Changing an antibody against a glyoxylase family protein

The target was a glyoxylase family protein from Flavobacteriaceae, possibly a single domain of it.

Target sequence: MIKRDTVMRVGRPTDHLEEITKMYVEGLGFEVIGGFDGHSNFSGRMVGHPKHHYHLEFTTHTNEKAGRAPSLENLLIFYVSNETEYKNAISRISNSGFKKVKSFNPYWEGGAQTFEDLDGYRVVINNGESPF

The site combined strand residues, notably E31 to D37, R45 and M46, with a helical stretch from E18 to V25 and a loop carrying P50 and K51.

The binder was an antibody Fv, numbered sequentially along each chain.

Starting sequences: VH: QVQLQQSDAELVKPGASVKISCKASGYPYDVFEIHWVKQKPEQGLEWIGYIVNGIDLLKYNEKFKGKATLTADKSSSTAYMQLNSLTSEDSAVYFCKMGAVDYWGQGTTLTVSS VL: DIVMTQSQKFMSTSLGNRVSVTCKASQNVFKDLAWFQQKPGQSPKTLIYSATKRDSGVPDRFTGSGSGTDFTLTINNVQSEDLAEYFCQQYEEYPLTFGGGTKLEIK

Structure prediction before any mutation:
């Protein structure tokens, strides 16, 4: 079924397709790896690293509003354990239109910083190794 | 299979401008990054910049600002690089490529000669 | 700008041998390093991305290693078709920058 090398795509709806795409490209250092316009009333932009095991897709619908994130707990979490790498990631995301916010879950207040995009979805940059 | 087909070799005079094309085919999406690279014999490879075909997102190497202008036509899946005020230092092979580390075009040789 | 240095401009070897091409970055590029092969009269072809991962269709005798500032492309069991120039490229930050290249000759 889902295997060790199966690629994961994380889909996120938006009403601000071009702006959210630029925000993640600039803030997280992703490349635009694909996109489309006007396919079954959707347009999409895919961002990620070349040939990586995950990427994000932002979509917008012609006739339906995406609105904002449904809760403060919709997180993308990046483990950046190297101290220099962590500081660089924080600086980059801070200068790309993300707003630094207090985490709803206090677990992410220790050794991590939480950022909110223009749609209210949140990104956590954690200064630790993945526990797995 | 993804292919990047570049326009033919150019022989031009100093002070002229040239526009090199790069047409993508076989890629399942019509929005993607096209990068441009200059190769001179004995001097290696230099990154010029990229443009995202289909959205207003581009970046230049500071060395090439004012020299190169990147554009794209989404409907034809074609990216363009215009080089201005040509000198002999602009004589090189120019490549387009898809993404930072992926598919390369066949190259376009530019010769600037009086 | 991140300077990428390939200290060996030329390397000579015999069929079946192992060769190593080195690349040094002027600052930490983590694993954002690619290797390209350019055969005479051809455009570059991607061999390795993410420092260690082979691109699709690349023979397993090509291996990449290293992280940070020091990187190596190793070619095991060198074949006649490996006559080419080999470049490293960092993609950690803009401008993207390349090593000066290493020409592999097969005697």
């Amino acid at each position: 079924m889902i295997k060790r090398d199966t690629v994961m795509r994380v889909g996120r709806p938006t009403d601000h397709l071009e702006e959210i795409t630029k925000m993640y490209v600039e803030g997280l250092g992703f490349e635009v790896i694909g996109g489309f316009d006007g396919h079954s009333n959707f347009s999409g932009r895919m961002v990620g690293h070349p040939k990586h095991h995950y990427h994000l897709e932002f979509t917008t619908h012609t006739n339906e509003k995406a609105g904002r994130a449904p809760s403060l707990e919709n997180l993308l979490i990046f483990y950046v354990s190297n101290e220099t790498e962590y500081k660089n990631a924080i600086s980059r995301i801070s200068n790309s239109g993300f707003k630094k916010v207090k985490s709803f879950n206090p677990y992410w207040e220790g050794g991590a910083q939480t950022f909110e995009d223009l749609d209210g979805y949140r990104v956590v940059i954690n200064n630790g190794e993945s526990p797995f | 299979q993804v292919q990047l087909q570049q326009s033919d070799a150019e022989l031009v005079k100093p002070g002229a401008s040239v526009k090199i094309s790069c047409k993508a085919s076989g890629y399942p999406y019509d929005v993607f990054e096209i990068h441009w690279v200059k190769q001179k014999p004995e001097q290696g490879l230099e990154w010029i910049g990229y443009i995202v075909n289909g959205i207003d997102l581009l970046k230049y190497n500071e060395k090439f600002k004012g020299k190169a202008t990147l554009t794209a036509d989404k409907s034809s899946s074609t990216a363009y690089m215009q080089l201005n005020s040509l000198t002999s230092e602009d004589s090189a092979v120019y490549f387009c490529k898809m993404g930072a580390v992926d598919y390369w075009g066949q190259g376009t040789t530019l010769t600037v000669s009086s | 700008d991140i300077v990428m240095t390939q200290s060996q401009k030329f390397m000579s070897t015999s069929l079946g041998n192992r060769v190593s091409v080195t690349c040094k970055a002027s600052q930490n590029v983590f694993k954002d390093l690619a290797w390209f092969q350019q055969k005479p009269g051809q455009s570059p072809k991607t061999l390795i991305y993410s420092a260690t991962k082979r691109d699709s269709g690349v023979p397993d005798r090509f291996t990449g290693s290293g992280s940070g500032t020091d990187f190596t492309l190793t070619i095991n069991n060198v074949q006649s078709e490996d006559l080419a120039e080999y470049f490293c490229q960092q993609y950690e930050e803009y401008p993207l920058t390349f090593g000066g290249g290493t020409k592999l000759e097969i005697k």

Every structure described here was computed, and every gain, loss or tie was likewise an estimate rather than a measurement. Each mutant was made from, and compared with, the best design so far.

Heavy A100S, in CDR-H3, improved predicted binding. The alanine had hydrogen-bonded to target E31 through its backbone. Serine kept that bond and added one from its side chain, probably because a small hydroxyl suited the nearby carboxylate. The replacement was carried forward.

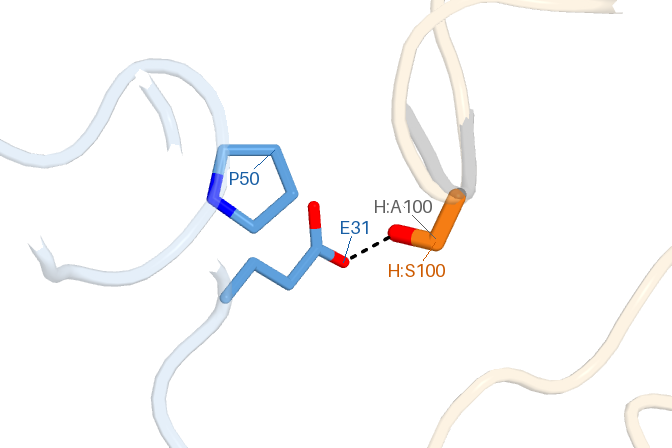
Heavy A100S near target E31 and P50, with the old side chain gray, the new one orange and target residues blue. Throughout, dashed lines are the polar contacts of just the one model drawn; the discussion ignores those that don't recur across predictions.

With heavy Y29R, in CDR-H1, the mutant underperformed in silico. Tyrosine had hydrogen-bonded to target R9 and lain against G34, G35 and M46. Arginine kept the G34 contact and bonded to the target's I33 backbone, but brought positive charge close to R9. Repulsion and lost packing plausibly outweighed the new bonds, including a salt bridge from heavy D56 to target K22.

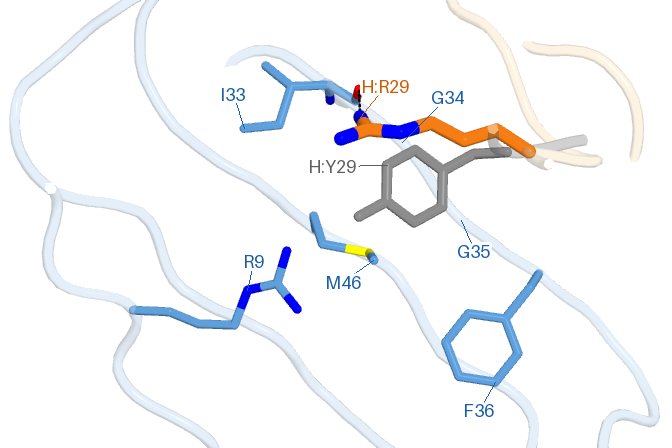
Heavy Y29R with target R9, I33, G34, G35 and M46.

Heavy D56E, heavy S100G and light Y49L together reduced predicted binding. Heavy E56 gained a backbone hydrogen bond to target K22, but glycine gave up the bonds to target E31, and leucine lost the tyrosine's contact with target K51. Heavy V101 and D102 also let go of target P50 and K51, respectively. No single replacement could be blamed.

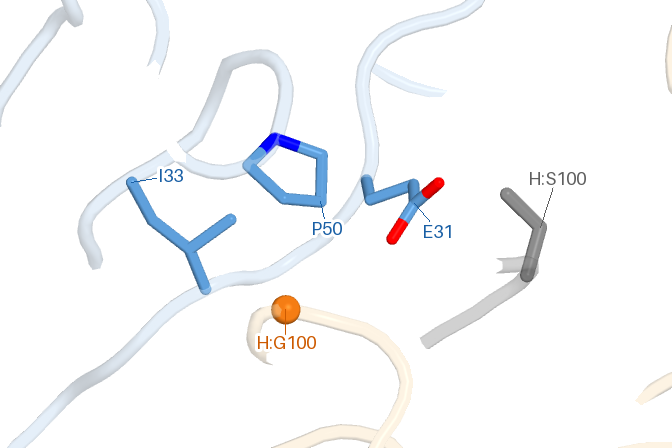
Heavy S100G near target E31, I33 and P50, with the old binder laid onto the new pose.

Heavy I55M, in CDR-H2, made the antibody more likely to bind, by the model. Isoleucine had rested against target E18 and R45, and methionine reached T21 and K22 as well. Its longer, flexible chain seemed to fit the nonpolar portions of these polar residues. This became the best design so far.

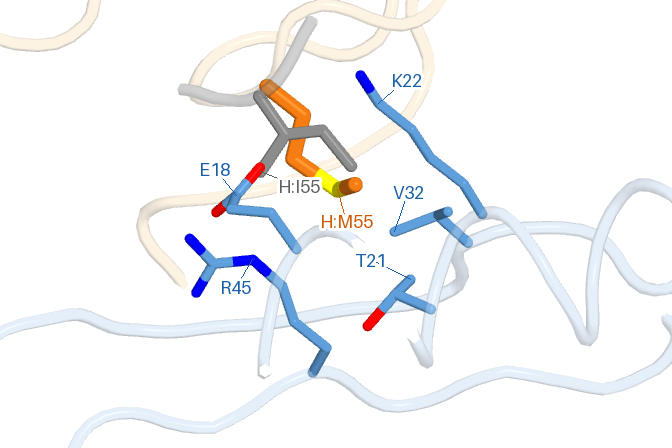
Heavy I55M among target E18, T21, K22, V32 and R45.

The mutant combining heavy D30S, E33Q and G99L outperformed in silico. Position 30 kept its backbone bond to target G35. At position 33, glutamine replaced a negative charge beside target E31 with a hydrogen bond to it, while still bonding to the V32 backbone. Leucine at 99 nestled against target E31, I33 and P50, where glycine had made little contact. Heavy H35 also gained a bond to target E31, and heavy M55 traded target K22 for V32. Charge relief and fuller packing were both plausible causes, though the credit could not be divided. All three replacements were kept.

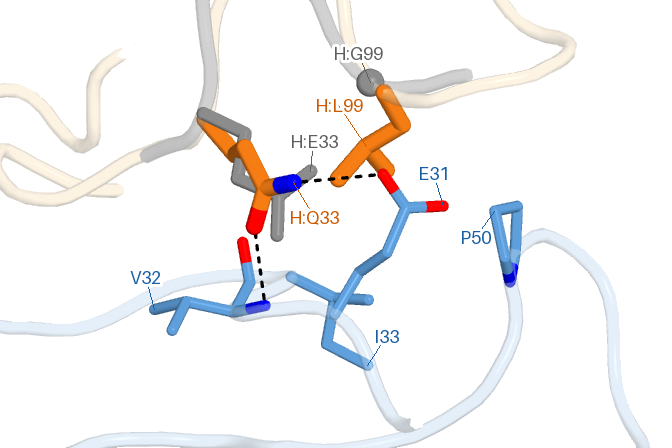
Heavy E33Q and G99L with target E31, V32, I33 and P50.

Light Y49N, in the framework, left predicted binding essentially unchanged. Asparagine only grazed target K51, against which tyrosine had packed, while light K53 gained a hydrogen bond to that residue's backbone. The ring appeared dispensable, or its loss was offset. Tyrosine stayed.

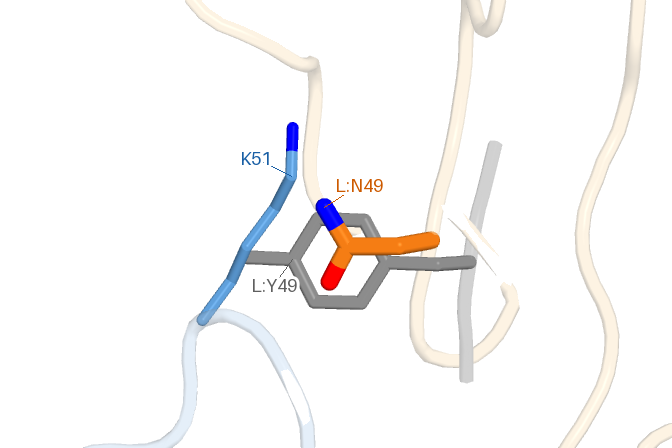
Light Y49N beside target K51.

Predicted binding fell with heavy Q33L. Leucine could not form the glutamine's hydrogen bonds to target E31 and the V32 backbone, and scarcely met either residue. Packing also shifted around heavy M55 and K74. The position seemed to need a polar group, beyond merely lacking a negative charge.

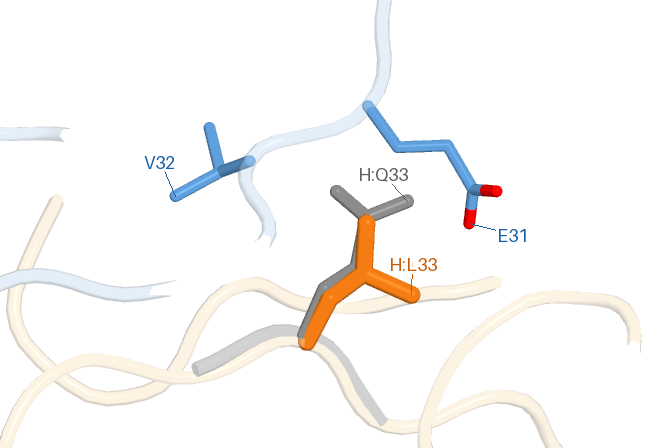
Heavy Q33L near target E31 and V32.

Heavy V31L was less likely to bind, by the model. Like valine, leucine bonded backbone to backbone with target G35 and lay against G35 and R45. Heavy M55 lost contact with target V32, but the contacts offered no clear explanation.

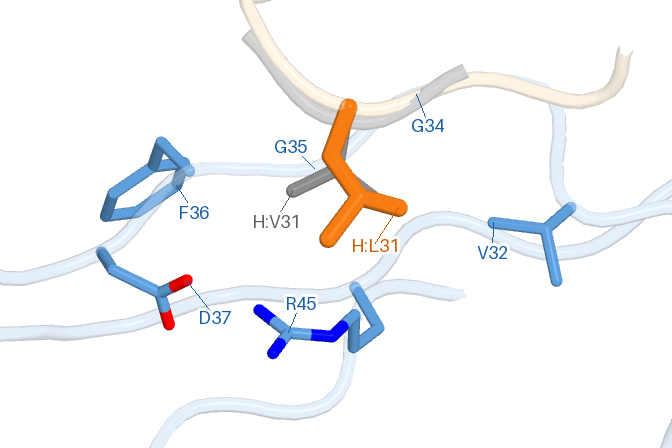
Heavy V31L with target V32, G35 and R45.

Heavy M55W underperformed in silico by a wide margin. Tryptophan kept the contacts with target E18 and T21 and hydrogen-bonded to E18, but lost V32 and R45. Neighbouring heavy D56 also lost its backbone bond to target K22. The rigid ring was probably too bulky to settle where methionine had.

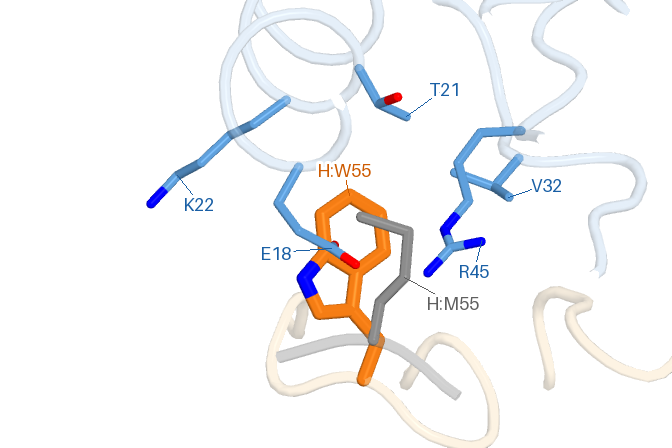
Heavy M55W among target E18, T21, K22, V32 and R45.

At the same position, heavy M55N reduced predicted binding. Asparagine hydrogen-bonded to target E18 but preserved none of the methionine's packing, and the bond from heavy D56 to target K22 disappeared again. A bond to E18 apparently could not substitute for a well-fitting nonpolar chain.

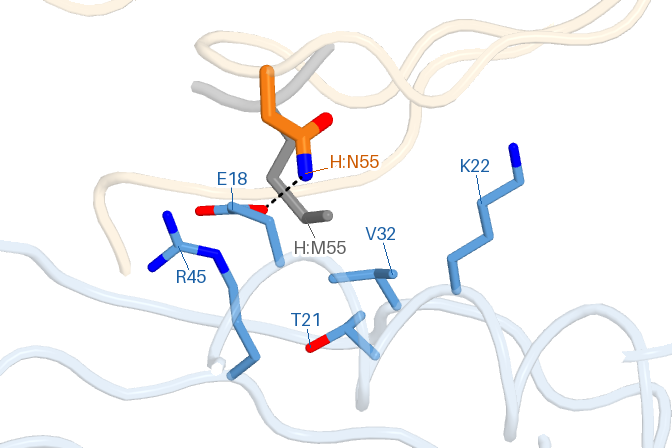
Heavy M55N with target E18, T21, K22, V32 and R45.

Light D55H, in CDR-L2, gave a mutant less likely to bind, by the model. Aspartate had formed a salt bridge with target K51, whereas histidine, usually uncharged, merely leaned against it. This suggested that the charge pairing mattered.

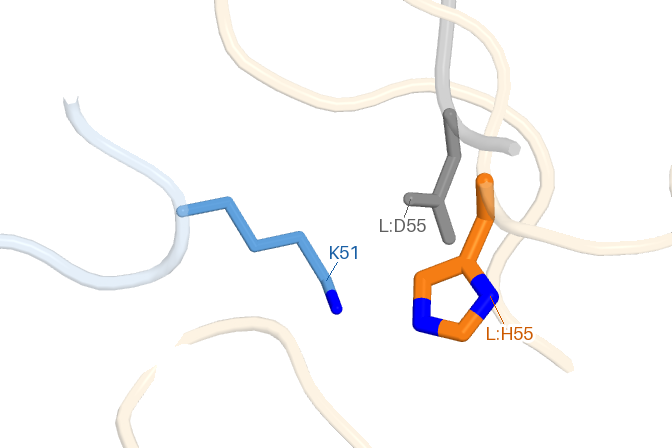
Light D55H beside target K51.

Heavy G54A performed about the same in silico and was not adopted. Glycine had only brushed target D37 and R45, and alanine did little more, also brushing E18. Heavy M55 lost its packing against target V32 and R45, suggesting that those particular contacts were not essential.

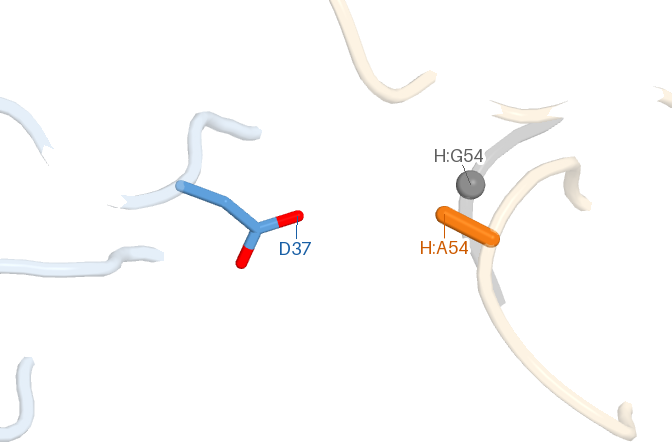
Heavy G54A near target D37.

Predicted binding also held steady with heavy F32L. Phenylalanine had hardly reached target V32, and leucine made no lasting contact, so there was probably little to lose. Heavy M55 again slipped away from target V32 and R45. Phenylalanine was retained.

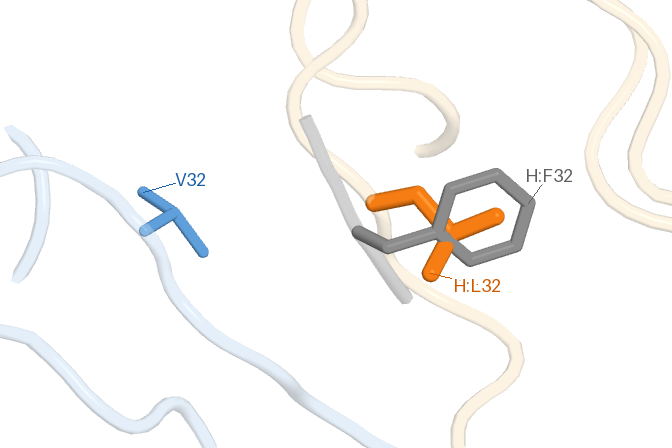
Heavy F32L near target V32.

Heavy Y27W was about as likely to bind, by the model, as the best design so far. Tyrosine's hydrogen bond to the target's I33 backbone gave way to a glancing contact, so that bond may have contributed little. The replacement was set aside.

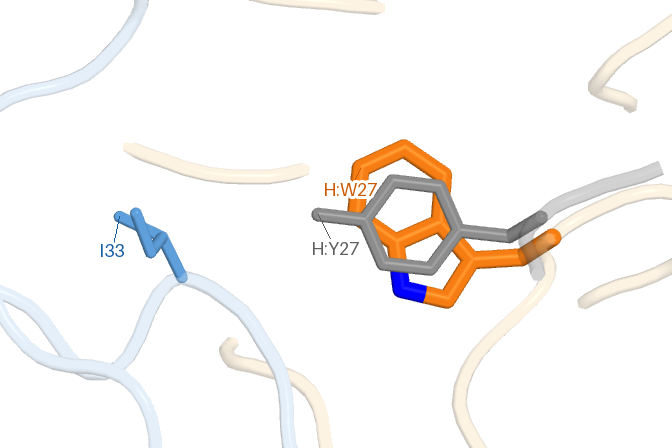
Heavy Y27W beside target I33.

Heavy S30V made no real difference to predicted binding, and serine remained. Both residues bonded to target G35 through the backbone, which probably explained the tolerance.

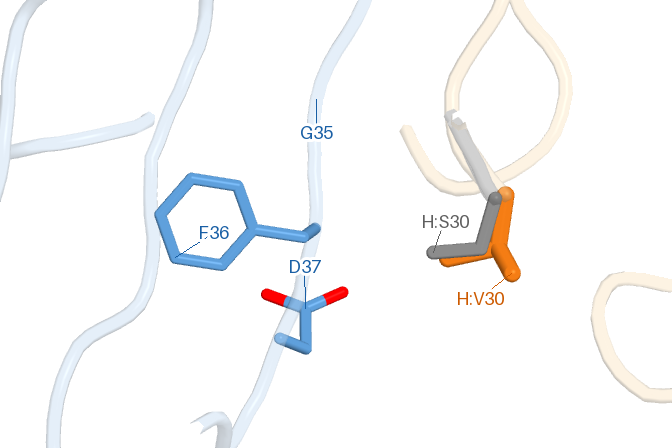
Heavy S30V with target G35, F36 and D37.

The best design overall carried heavy D30S, E33Q, I55M, G99L and A100S, with the light chain unaltered. It far outperformed the starting antibody in silico, and its interface was predicted with confidence.

Final sequences: VH: QVQLQQSDAELVKPGASVKISCKASGYPYSVFQIHWVKQKPEQGLEWIGYIVNGMDLLKYNEKFKGKATLTADKSSSTAYMQLNSLTSEDSAVYFCKMLSVDYWGQGTTLTVSS VL: DIVMTQSQKFMSTSLGNRVSVTCKASQNVFKDLAWFQQKPGQSPKTLIYSATKRDSGVPDRFTGSGSGTDFTLTINNVQSEDLAEYFCQQYEEYPLTFGGGTKLEIK

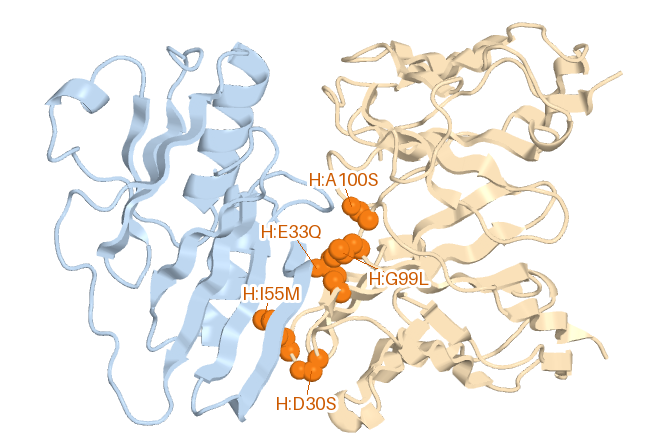
The whole final complex, with the target pale blue, the binder pale orange and side chains that differ from the start as orange spheres.

So what did this target want? Around its E31, the predictions favored neutral hydrogen-bond donors, supplied by heavy Q33, H35 and S100. Heavy L99 packed alongside, although it was never tested alone. Along the target strand, they favored backbone pairing with G35 through heavy positions 30 and 31, valine at 31 and tyrosine at 29. They also favored a flexible nonpolar chain at heavy 55, against target E18 and T21, and a negative charge at light 55, facing target K51.

The replacements tried at heavy 27, 32 and 54, along with heavy S30V and light Y49N, mattered little. The predictions argued against placing positive charge near target R9, leucine at heavy 31 or 33, a bulky ring or short polar chain at heavy 55, and giving up the light chain's salt bridge to target K51.